The target is sophorolipid acetyltransferase from Starmerella bombicola.

Target sequence: MVVNSSKDPQNKGMTPRKEIDQEMVSWAKKNLKNTPGNENYEKMVSGVPYNPYDPDLMFRALATSEKVREFNTIASESRTFESNHAAYIKKVEILKDTFGQTKDIVWLTAPFSVDFGFNISVGEHFYANFNVCFLDSAPIIFGDEVIVGPNTTFVTATHPISPEKRARRIVYALPIKVGNNVWIGANVTVLPGVTIGDGSTIAAGAVVREDVPPRTVVGGVPARILKHIPEEDPDEAEGEELEFLLPVEMNVNTANQKV

Starting nanobody, numbered sequentially along its chain: QVQLQESGGGLVQPGGSLRLSCIASGRTLDDFAMGWFRQVPGKERTFVSGIIWIDGETYYVNSVKGRFTISRDRAKNTVYLQMNSLKPEDTAVYYCAAIEMFTREGYWGQGTQVTVSS

Co-folded model of the target and the binder:
């Protein structure tokens, strides 16, 4: 999918769009489950001003908050392997039900926060640490093999900077895209409309307001390019590959997974 | 604290019509959105239609546009769902719902069964 971002002169950080993004709407309808089926949703995912008080949206947000509360409070009281494994499986099922799209291997360390859930799409082997927040008024799309540190926030919803425009209650959202093999550090804020290229690293504490090229380390407030990540020959990389199983990979009934 | 009571469900043939009613009590509704959800056994509730109480702005899921009409009577604290051209896939338990717009506190009725079959 192709989304206009930093190449659009009007996308320098907080300009609402005027037209429905038919490509994004089509992608969302095809790939995301549990989305609203109305024109207001089409505006939401397109960066066009939308009505945040749409009852469909408000009730979906309420339903999602109940799922998230359940996920965040599940505990194993019996301390047996069977009881611990059952709690783990239930948490994964809630994640897959909450996000708009997942693959087979997904994990998020409780607690987490979302607005809607249905605008979140994660790739295979997605891992996020605790206290990650997803403000998914527009799509937040992750590739495969993404690692997210604790206390990191993805913000798609925004308002005009102008107080006169805010008095007119203008609300819009711009999607976030994260490529494959991206490591996002702790306490990062990713702002609306940002695309993070494949293989990049976001240093802890960064505020990312601009697109990040592939294989690039950025850091700081606002984030700046710190260095380029050169390609390595896998046979010459330092260290040895460590084998470990994520808790979800211990599901004995999951095909193609080691126990 | 808001209390919701639905009525008007029943059995109807395909192509028929029903009108659901939901009476709200306990609080004024000026800061509320009201809506209808439906649930098929084994599945989660899904949004059907909603209305913002103070200004009357209405919302519909695409599958019911042109067939269903939501309305309210402010004097009676009542929300209606007029369901025309009913199809078997409209069979579900229909729930009235209310949500306070700023706090997002939600309230549900007990549900009323709508069955569309020949």
């Amino acid at each position: 999918m192709v989304v206009n971002s930093s190449k659009d002169p009007q996308n320098k950080g907080m300009t609402p769009r005027k037209e429905i993004d038919q490509e994004m709407v089509s992608w969302a309808k095809k790939n995301l489950k549990n989305t609203p089926g109305n024109e207001n949703y089409e505006k939401m995912v397109s960066g066009v001003p939308y009505n945040p008080y749409d009852p469909d949206l408000m009730f979906r947000a309420l339903a999602t908050s109940e799922k998230v509360r359940e996920f965040n409070t599940i505990a194993s009281e019996s301390r047996t392997f069977e009881s611990n494994h059952a709690a783990y499986i239930k948490k994964v099922e809630i994640l897959k039900d909450t996000f708009g799209q997942t693959k087979d291997i997904v994990w998020l360390t409780a607690p987490f926060s979302v607005d809607f859930g249905f605008n979140i799409s994660v790739g295979e082997h997605f891992y996020a640490n605790f206290n990650v927040c997803f403000l998914d008024s527009a799509p937040i799309i992750f590739g495969d093999e993404v690692i997210v540190g604790p206390n990191t926030t993805f913000v798609t919803a925004t308002h005009p900077i102008s107080p006169e425009k805010r008095a007119r209650r203008i609300v819009y959202a711009l999607p976030i895209k994260v490529g494959n093999n991206v490591w996002i550090g702790a306490n990062v804020t990713v702002l609306p409309g940002v695309t993070i290229g494949d293989g990049s690293t976001i240093a802890a504490g960064a505020v990312v307001r601009e697109d990040v090229p592939p294989r690039t380390v950025v850091g700081g407030v606002p984030a700046r390019i710190l260095k380029h990540i050169p390609e390595e020959d896998p046979d010459e990389a330092e260290g040895e590959e460590l084998e470990f199983l994520l808790p979800v990979e211990m599901n004995v009934n999951t095909a193609n997974q080691k126990v | 604290q808001v209390q919701l009571q639905e009525s008007g469900g029943g059995l109807v043939q395909p192509g028929g019509s029903l009108r659901l009613s939901c009476i709200a009590s306990g609080r004024t509704l000026d800061d509320f959105a009201m809506g209808w959800f439906r649930q098929v056994p084994g599945k989660e509730r899904t949004f059907v239609s909603g209305i913002i109480w103070i200004d009357g702005e209405t919302y519909y899921v695409n599958s019911v546009k042109g067939r269903f009409t939501i309305s309210r009577d402010r004097a009676k604290n009542t929300v209606y769902l007029q369901m025309n051209s009913l199809k078997p896939e409209d069979t579900a338990v229909y729930y009235c719902a209310a949500i306070e717009m700023f706090t997002r506190e939600g309230y549900w009725g007990q549900g009323t069964q709508v069955t569309v079959s020949s």

All structures and binding outcomes here are computational predictions, not measurements.

## Step 1: positions 33 and 100

Replacing A with V at position 33 in CDR1 and E with D at position 100 in CDR3 is predicted to be helpful. A33 rests on the target's P55, while the larger V33 also reaches its M58. E100 has no stable contact, and D100 only grazes M58. Fuller nonpolar packing is a plausible cause, though the two effects cannot be separated. Both replacements enter the running best.

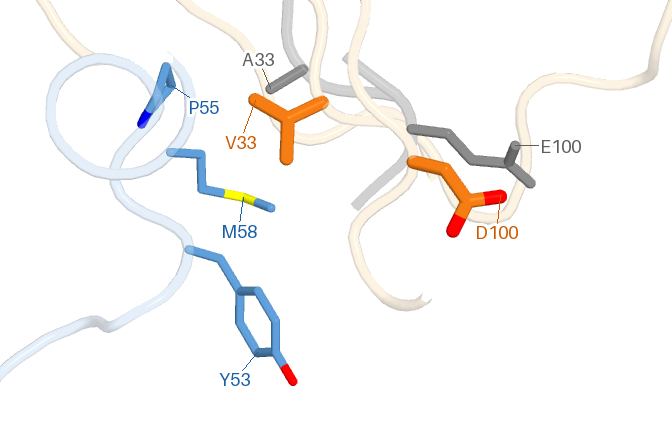
A to V at 33 and E to D at 100 near target Y53, P55 and M58, with old side chains gray, new ones orange and target residues blue. Here and below, any dashes link polar atoms that lie close in one sampled model; the text counts only contacts that most of the models share.

## Step 2: positions 33 and 99

With V to F at position 33 and I to Y at position 99 in CDR3, the nanobody is much less likely to bind, by the model. V33 and I99 together cover the target's P55, M58 and F59. The variant cannot be placed reliably, perhaps because two aromatic rings overcrowd this patch. The running best stands.

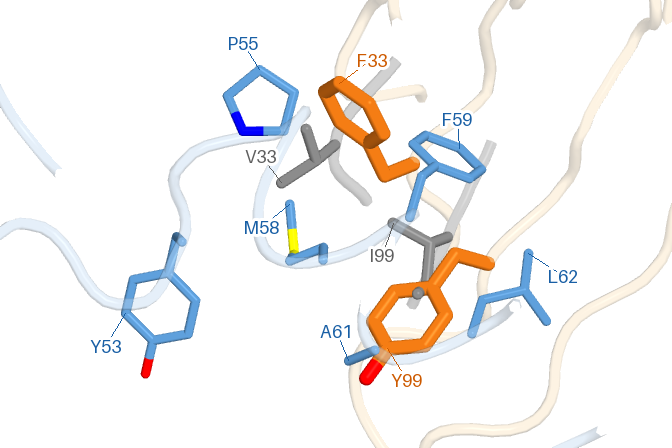
V to F at 33 and I to Y at 99, with target Y53, P55, M58, F59, A61 and L62.

## Step 3: positions 97 and 102

Changing A to P at position 97 and F to V at position 102, both in CDR3, is predicted to be harmless, with no clear gain. Proline, also compact and nonpolar, keeps alanine's contact with the target's F59. Valine loses only a marginal contact with target Y53, suggesting that the ring at 102 contributes little. Neither is carried forward.

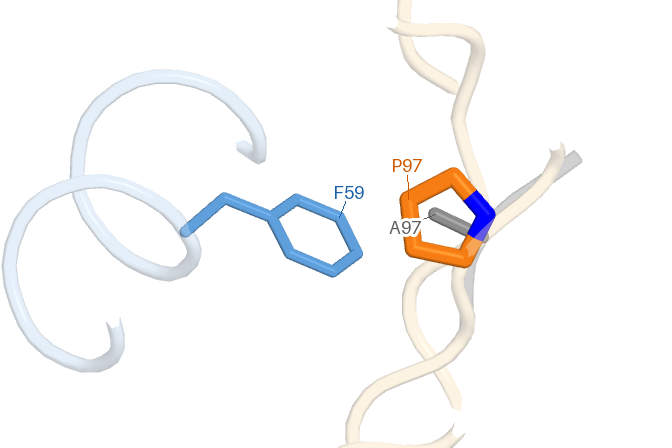
A to P at 97, beside target F59.

## Step 4: positions 51 and 99

I to V at position 51 in CDR2, together with I to L at position 99, makes binding more likely, by the model. Either residue at 51 merely brushes the target's P55. L99 keeps isoleucine's contacts with target M58 and F59 and adds L62. Leucine branches farther from the backbone and may fit this hydrophobic helix face better, although its contribution is not isolated. Both replacements join the running best.

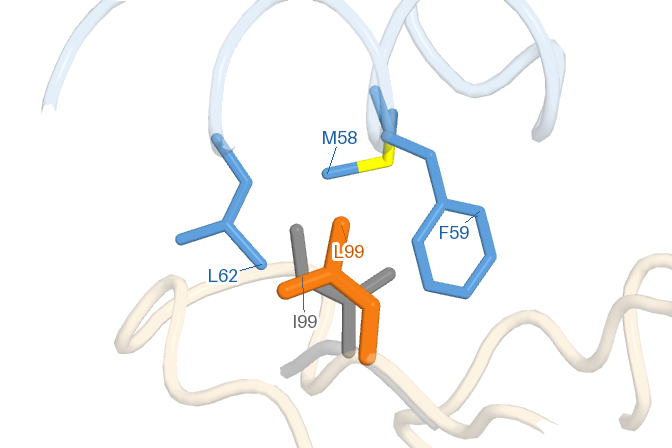
I to L at 99, against target M58, F59 and L62.

## Step 5: positions 33 and 59

Replacing V with R at position 33 and Y with H at position 59 in CDR2 is predicted to be very harmful. V33 occupies a nonpolar site, and the binder's Y59 hydrogen-bonds to target N51 while lying against D54 and P55. No reliable complex emerges for the variant. A buried charge or a shorter ring could be responsible, and both are dropped.

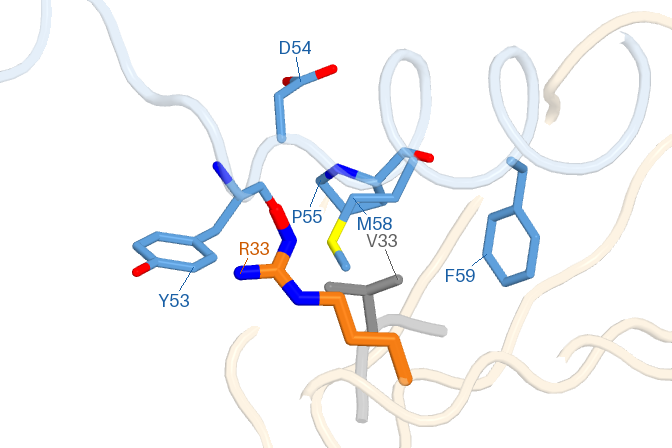
V to R at 33, with target Y53, D54, P55, M58 and F59.

## Step 6: positions 99 and 106

L to I at position 99 and G to T at position 106 in CDR3 leave the design far less likely to bind, by the model. I99 meets the same three target residues as leucine, so reaching L62 is not sufficient. T106 presses on target F59, whereas glycine just skims L62, and the binder's I52 loses target P55. The added bulk may displace the loops. The running best is unchanged.

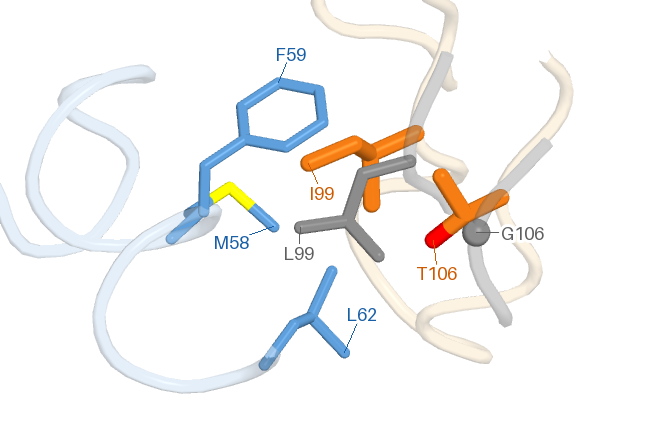
L to I at 99 and G to T at 106, with target M58, F59 and L62.

## Step 7: positions 59 and 99

The pairing of Y to W at position 59 with L to Y at position 99 is predicted to be strongly harmful. W59 retains tyrosine's target neighbours but, lacking its hydroxyl, loses the hydrogen bond to N51. Y99 keeps leucine's partners, yet the binder's I52 leaves target P55, suggesting that the larger rings disturb the fit. Neither is kept.

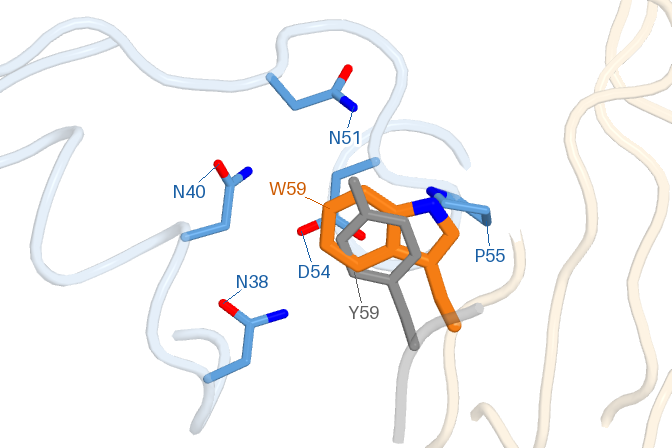
Y to W at 59, with target N38, N40, N51, D54 and P55.

## Step 8: positions 57 and 101

Binding becomes much less likely, by the model, with E to R at position 57 in CDR2 and M to R at position 101 in CDR3. The charge reversal removes E57's hydrogen bond to target N51. R101 keeps methionine's contact with target M58 but not Y53, and the binder's I52 loses both Y53 and P55. Arginine seems a poor substitute for an acceptor or a nonpolar chain, and both are discarded.

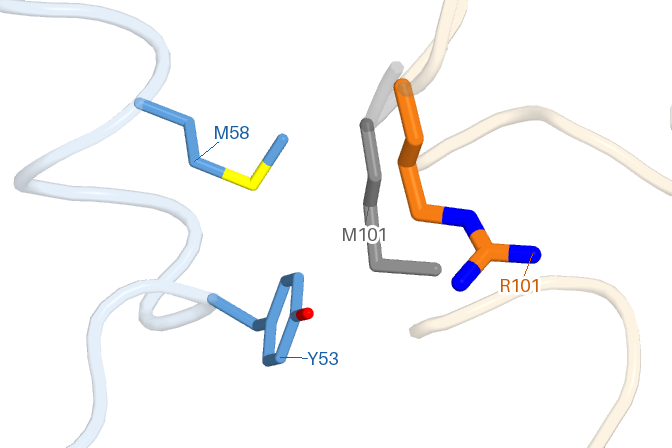
M to R at 101, beside target Y53 and M58.

## Step 9: positions 99 and 102

L to F at position 99 with F to G at position 102 is predicted to be very harmful. F99 preserves leucine's contacts, and G102 gives up only a light touch on target Y53. In CDR2, however, I52 loses target Y53 and P55, and E57 its bond to N51. A bulky ring or a more flexible CDR3 may shift the neighbouring loop. The running best holds.

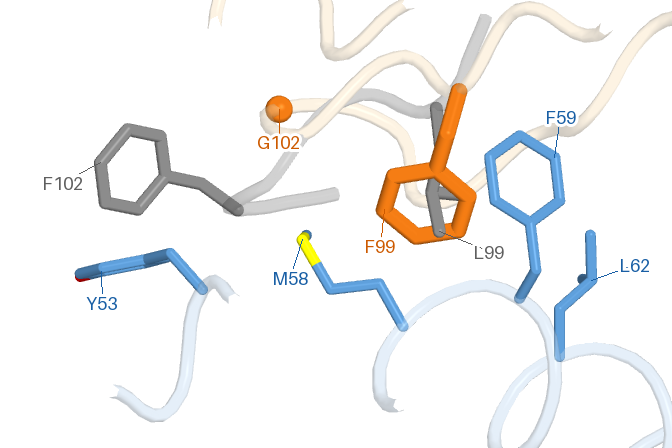
L to F at 99 and F to G at 102, with target Y53, M58, F59 and L62.

## Step 10: positions 57 and 99

Shortening two side chains, E to D at position 57 and L to V at position 99, is predicted to be harmful. D57 no longer reaches target N51, nor V99 target L62. The binder's V33 and M101 also lose target M58, and its N62 loses a hydrogen bond to the target's G37 backbone. Length appears to matter, and neither replacement is retained.

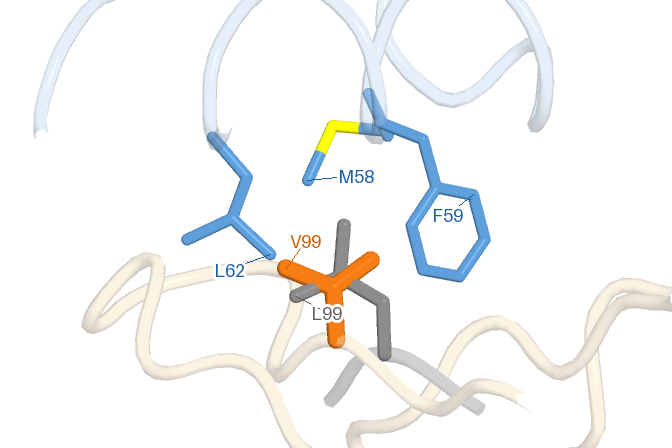
L to V at 99, with target M58, F59 and L62.

## Step 11: positions 33 and 52

With V to M at position 33 and I to R at position 52 in CDR2, the model makes binding far less likely. The nanobody shifts: M33 trades target M58 for F59, and R52 abandons isoleucine's packing on Y53 and P55. Both hydrogen bonds to target N51 disappear. New framework contacts, including a salt bridge from E44 to target K67, apparently cannot compensate. The pair is dropped.

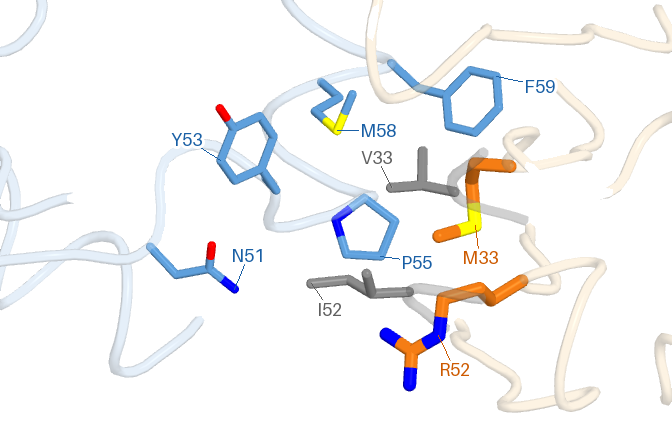
V to M at 33 and I to R at 52, with target N51, Y53, P55, M58 and F59.

## Step 12: positions 99 and 104

Replacing L with N at position 99 and R with P at position 104 in CDR3 is predicted to be highly harmful. N99 hydrogen-bonds to the backbone of target M58 and keeps F59, but gives up packing on M58 and L62. Position 104 remains peripheral. A polar amide may cover this patch poorly, or proline may distort the loop. The running best stays.

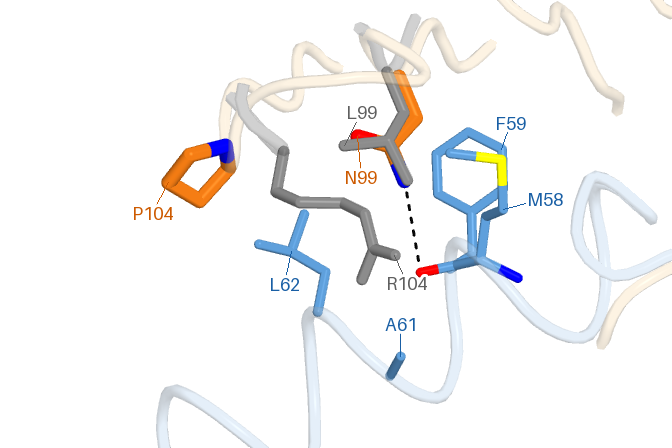
L to N at 99 and R to P at 104, with target M58, F59, A61 and L62.

## Step 13: positions 97 and 100

A to F at position 97 and D to F at position 100 make the nanobody much less likely to bind, by the model. Unlike alanine, F97 misses target F59 and only skirts P55, while F100, like aspartate, hardly meets M58. The binder's L99 loses F59 and its I52 loses P55, suggesting too little room for a ring at 97. Neither is adopted.

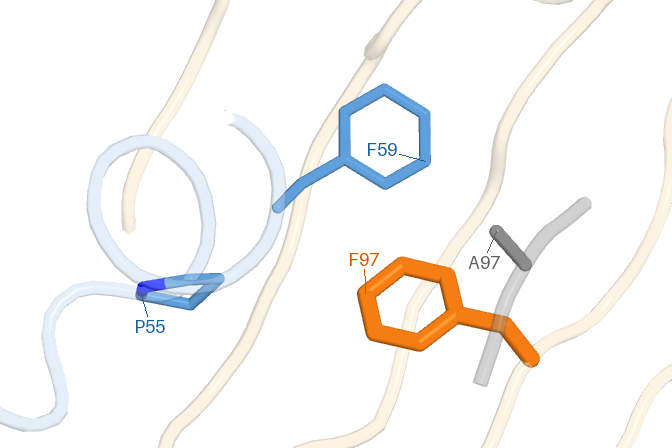
A to F at 97, with target P55 and F59.

## Step 14: positions 99 and 104

L to I at position 99, now with R to E at position 104, is predicted to be very harmful. Both positions keep their target contacts, but the binder's I52 loses target P55, as in step 6. The repetition points toward isoleucine's shape, although the charge reversal could also contribute. L99 and R104 remain.

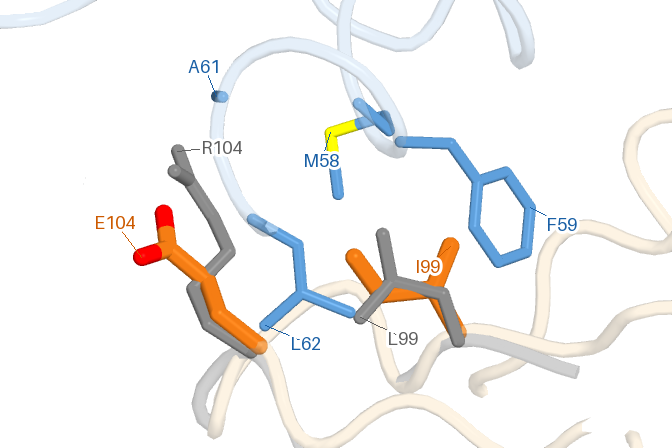
L to I at 99 and R to E at 104, with target M58, F59, A61 and L62.

## Step 15: positions 100 and 101

By the model, D to V at position 100 with M to L at position 101 makes binding far less likely. V100 loses aspartate's faint contact with target M58. L101 keeps target Y53 but loses M58, perhaps because spanning both takes methionine's longer, unbranched chain. Both are set aside.

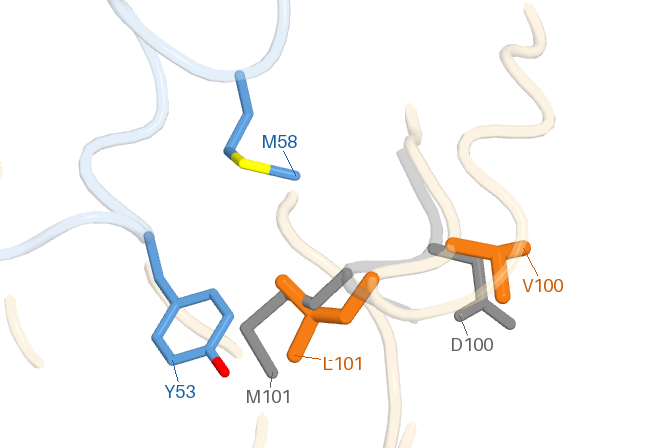
D to V at 100 and M to L at 101, with target Y53 and M58.

## Step 16: positions 59 and 99

Y to K at position 59 and L to V at position 99 are together predicted to be strongly harmful. K59 keeps target P55 and forms a salt bridge with D54, but forfeits the bond to N51. V99 retains leucine's partners this time. The binder's R104 gains target A61 and a salt bridge to D115, while its N62 loses target G37. Exposed ion pairs may repay little of the loss. The running best is unchanged.

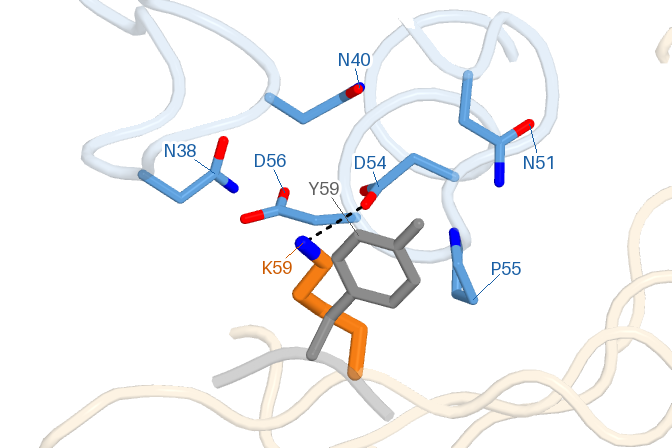
Y to K at 59, with target N38, N40, N51, D54, P55 and D56.

## Step 17: positions 33 and 104

V to I at position 33 with R to K at position 104 leaves binding much less likely, by the model. I33 keeps valine's partners, and K104 settles on target M58, whereas arginine just grazes L62. The binder's I52, E57 and M101 lose target P55, N51 and M58, respectively. Even these conservative replacements may crowd their neighbours, and neither is kept.

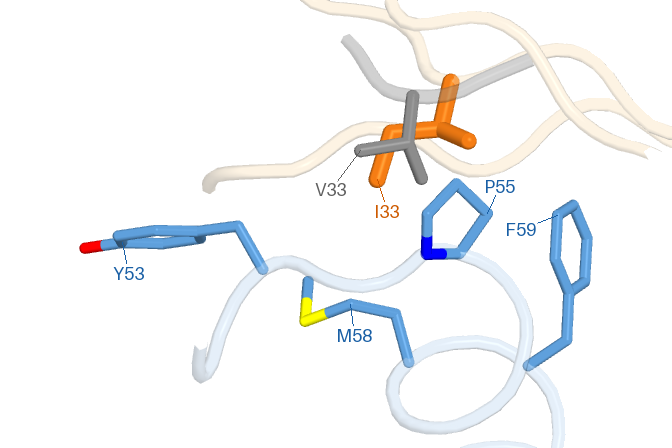
V to I at 33, with target Y53, P55, M58 and F59.

## The resulting design

The overall best is the design from step 4, carrying V33, V51, L99 and D100. It is far more likely to bind than the start, by the model, and its predicted interface is moderately confident.

Final sequence: QVQLQESGGGLVQPGGSLRLSCIASGRTLDDFVMGWFRQVPGKERTFVSGVIWIDGETYYVNSVKGRFTISRDRAKNTVYLQMNSLKPEDTAVYYCAALDMFTREGYWGQGTQVTVSS

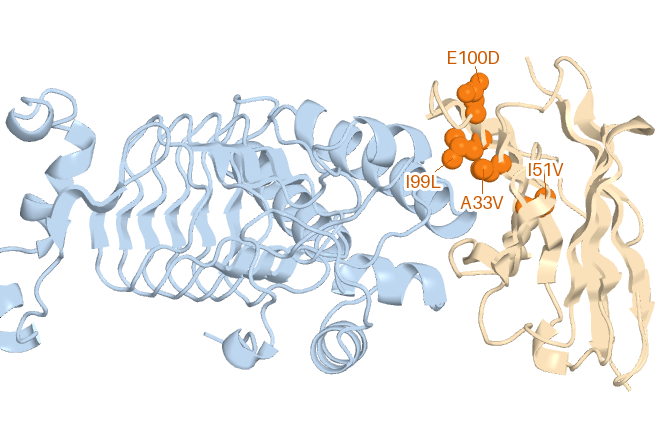
The final complex, with the target pale blue, the binder pale orange and side chains that differ from the start as orange spheres.

## What the target favors

The predictions favor closely fitted nonpolar side chains over the target's Y53, P55, M58, F59 and L62. On the binder, these are a compact valine at 33, isoleucine at 52, a small residue at 97, leucine at 99 and a flexible methionine at 101. Framework aromatics complete the surface, with F37 and W108 on target F59, and F47 on P55 and D56. At the polar edge, the favored arrangement has the binder's E57 and Y59 hydrogen-bonding to target N51, and its N62 to the G37 backbone.

The predictions argue against added bulk at 33, 97 or 99, charged or polar groups on the hydrophobic patch, and trading the N51 hydrogen bonds for salt bridges. Because every replacement is made as part of a pair, these preferences for individual positions remain inferences.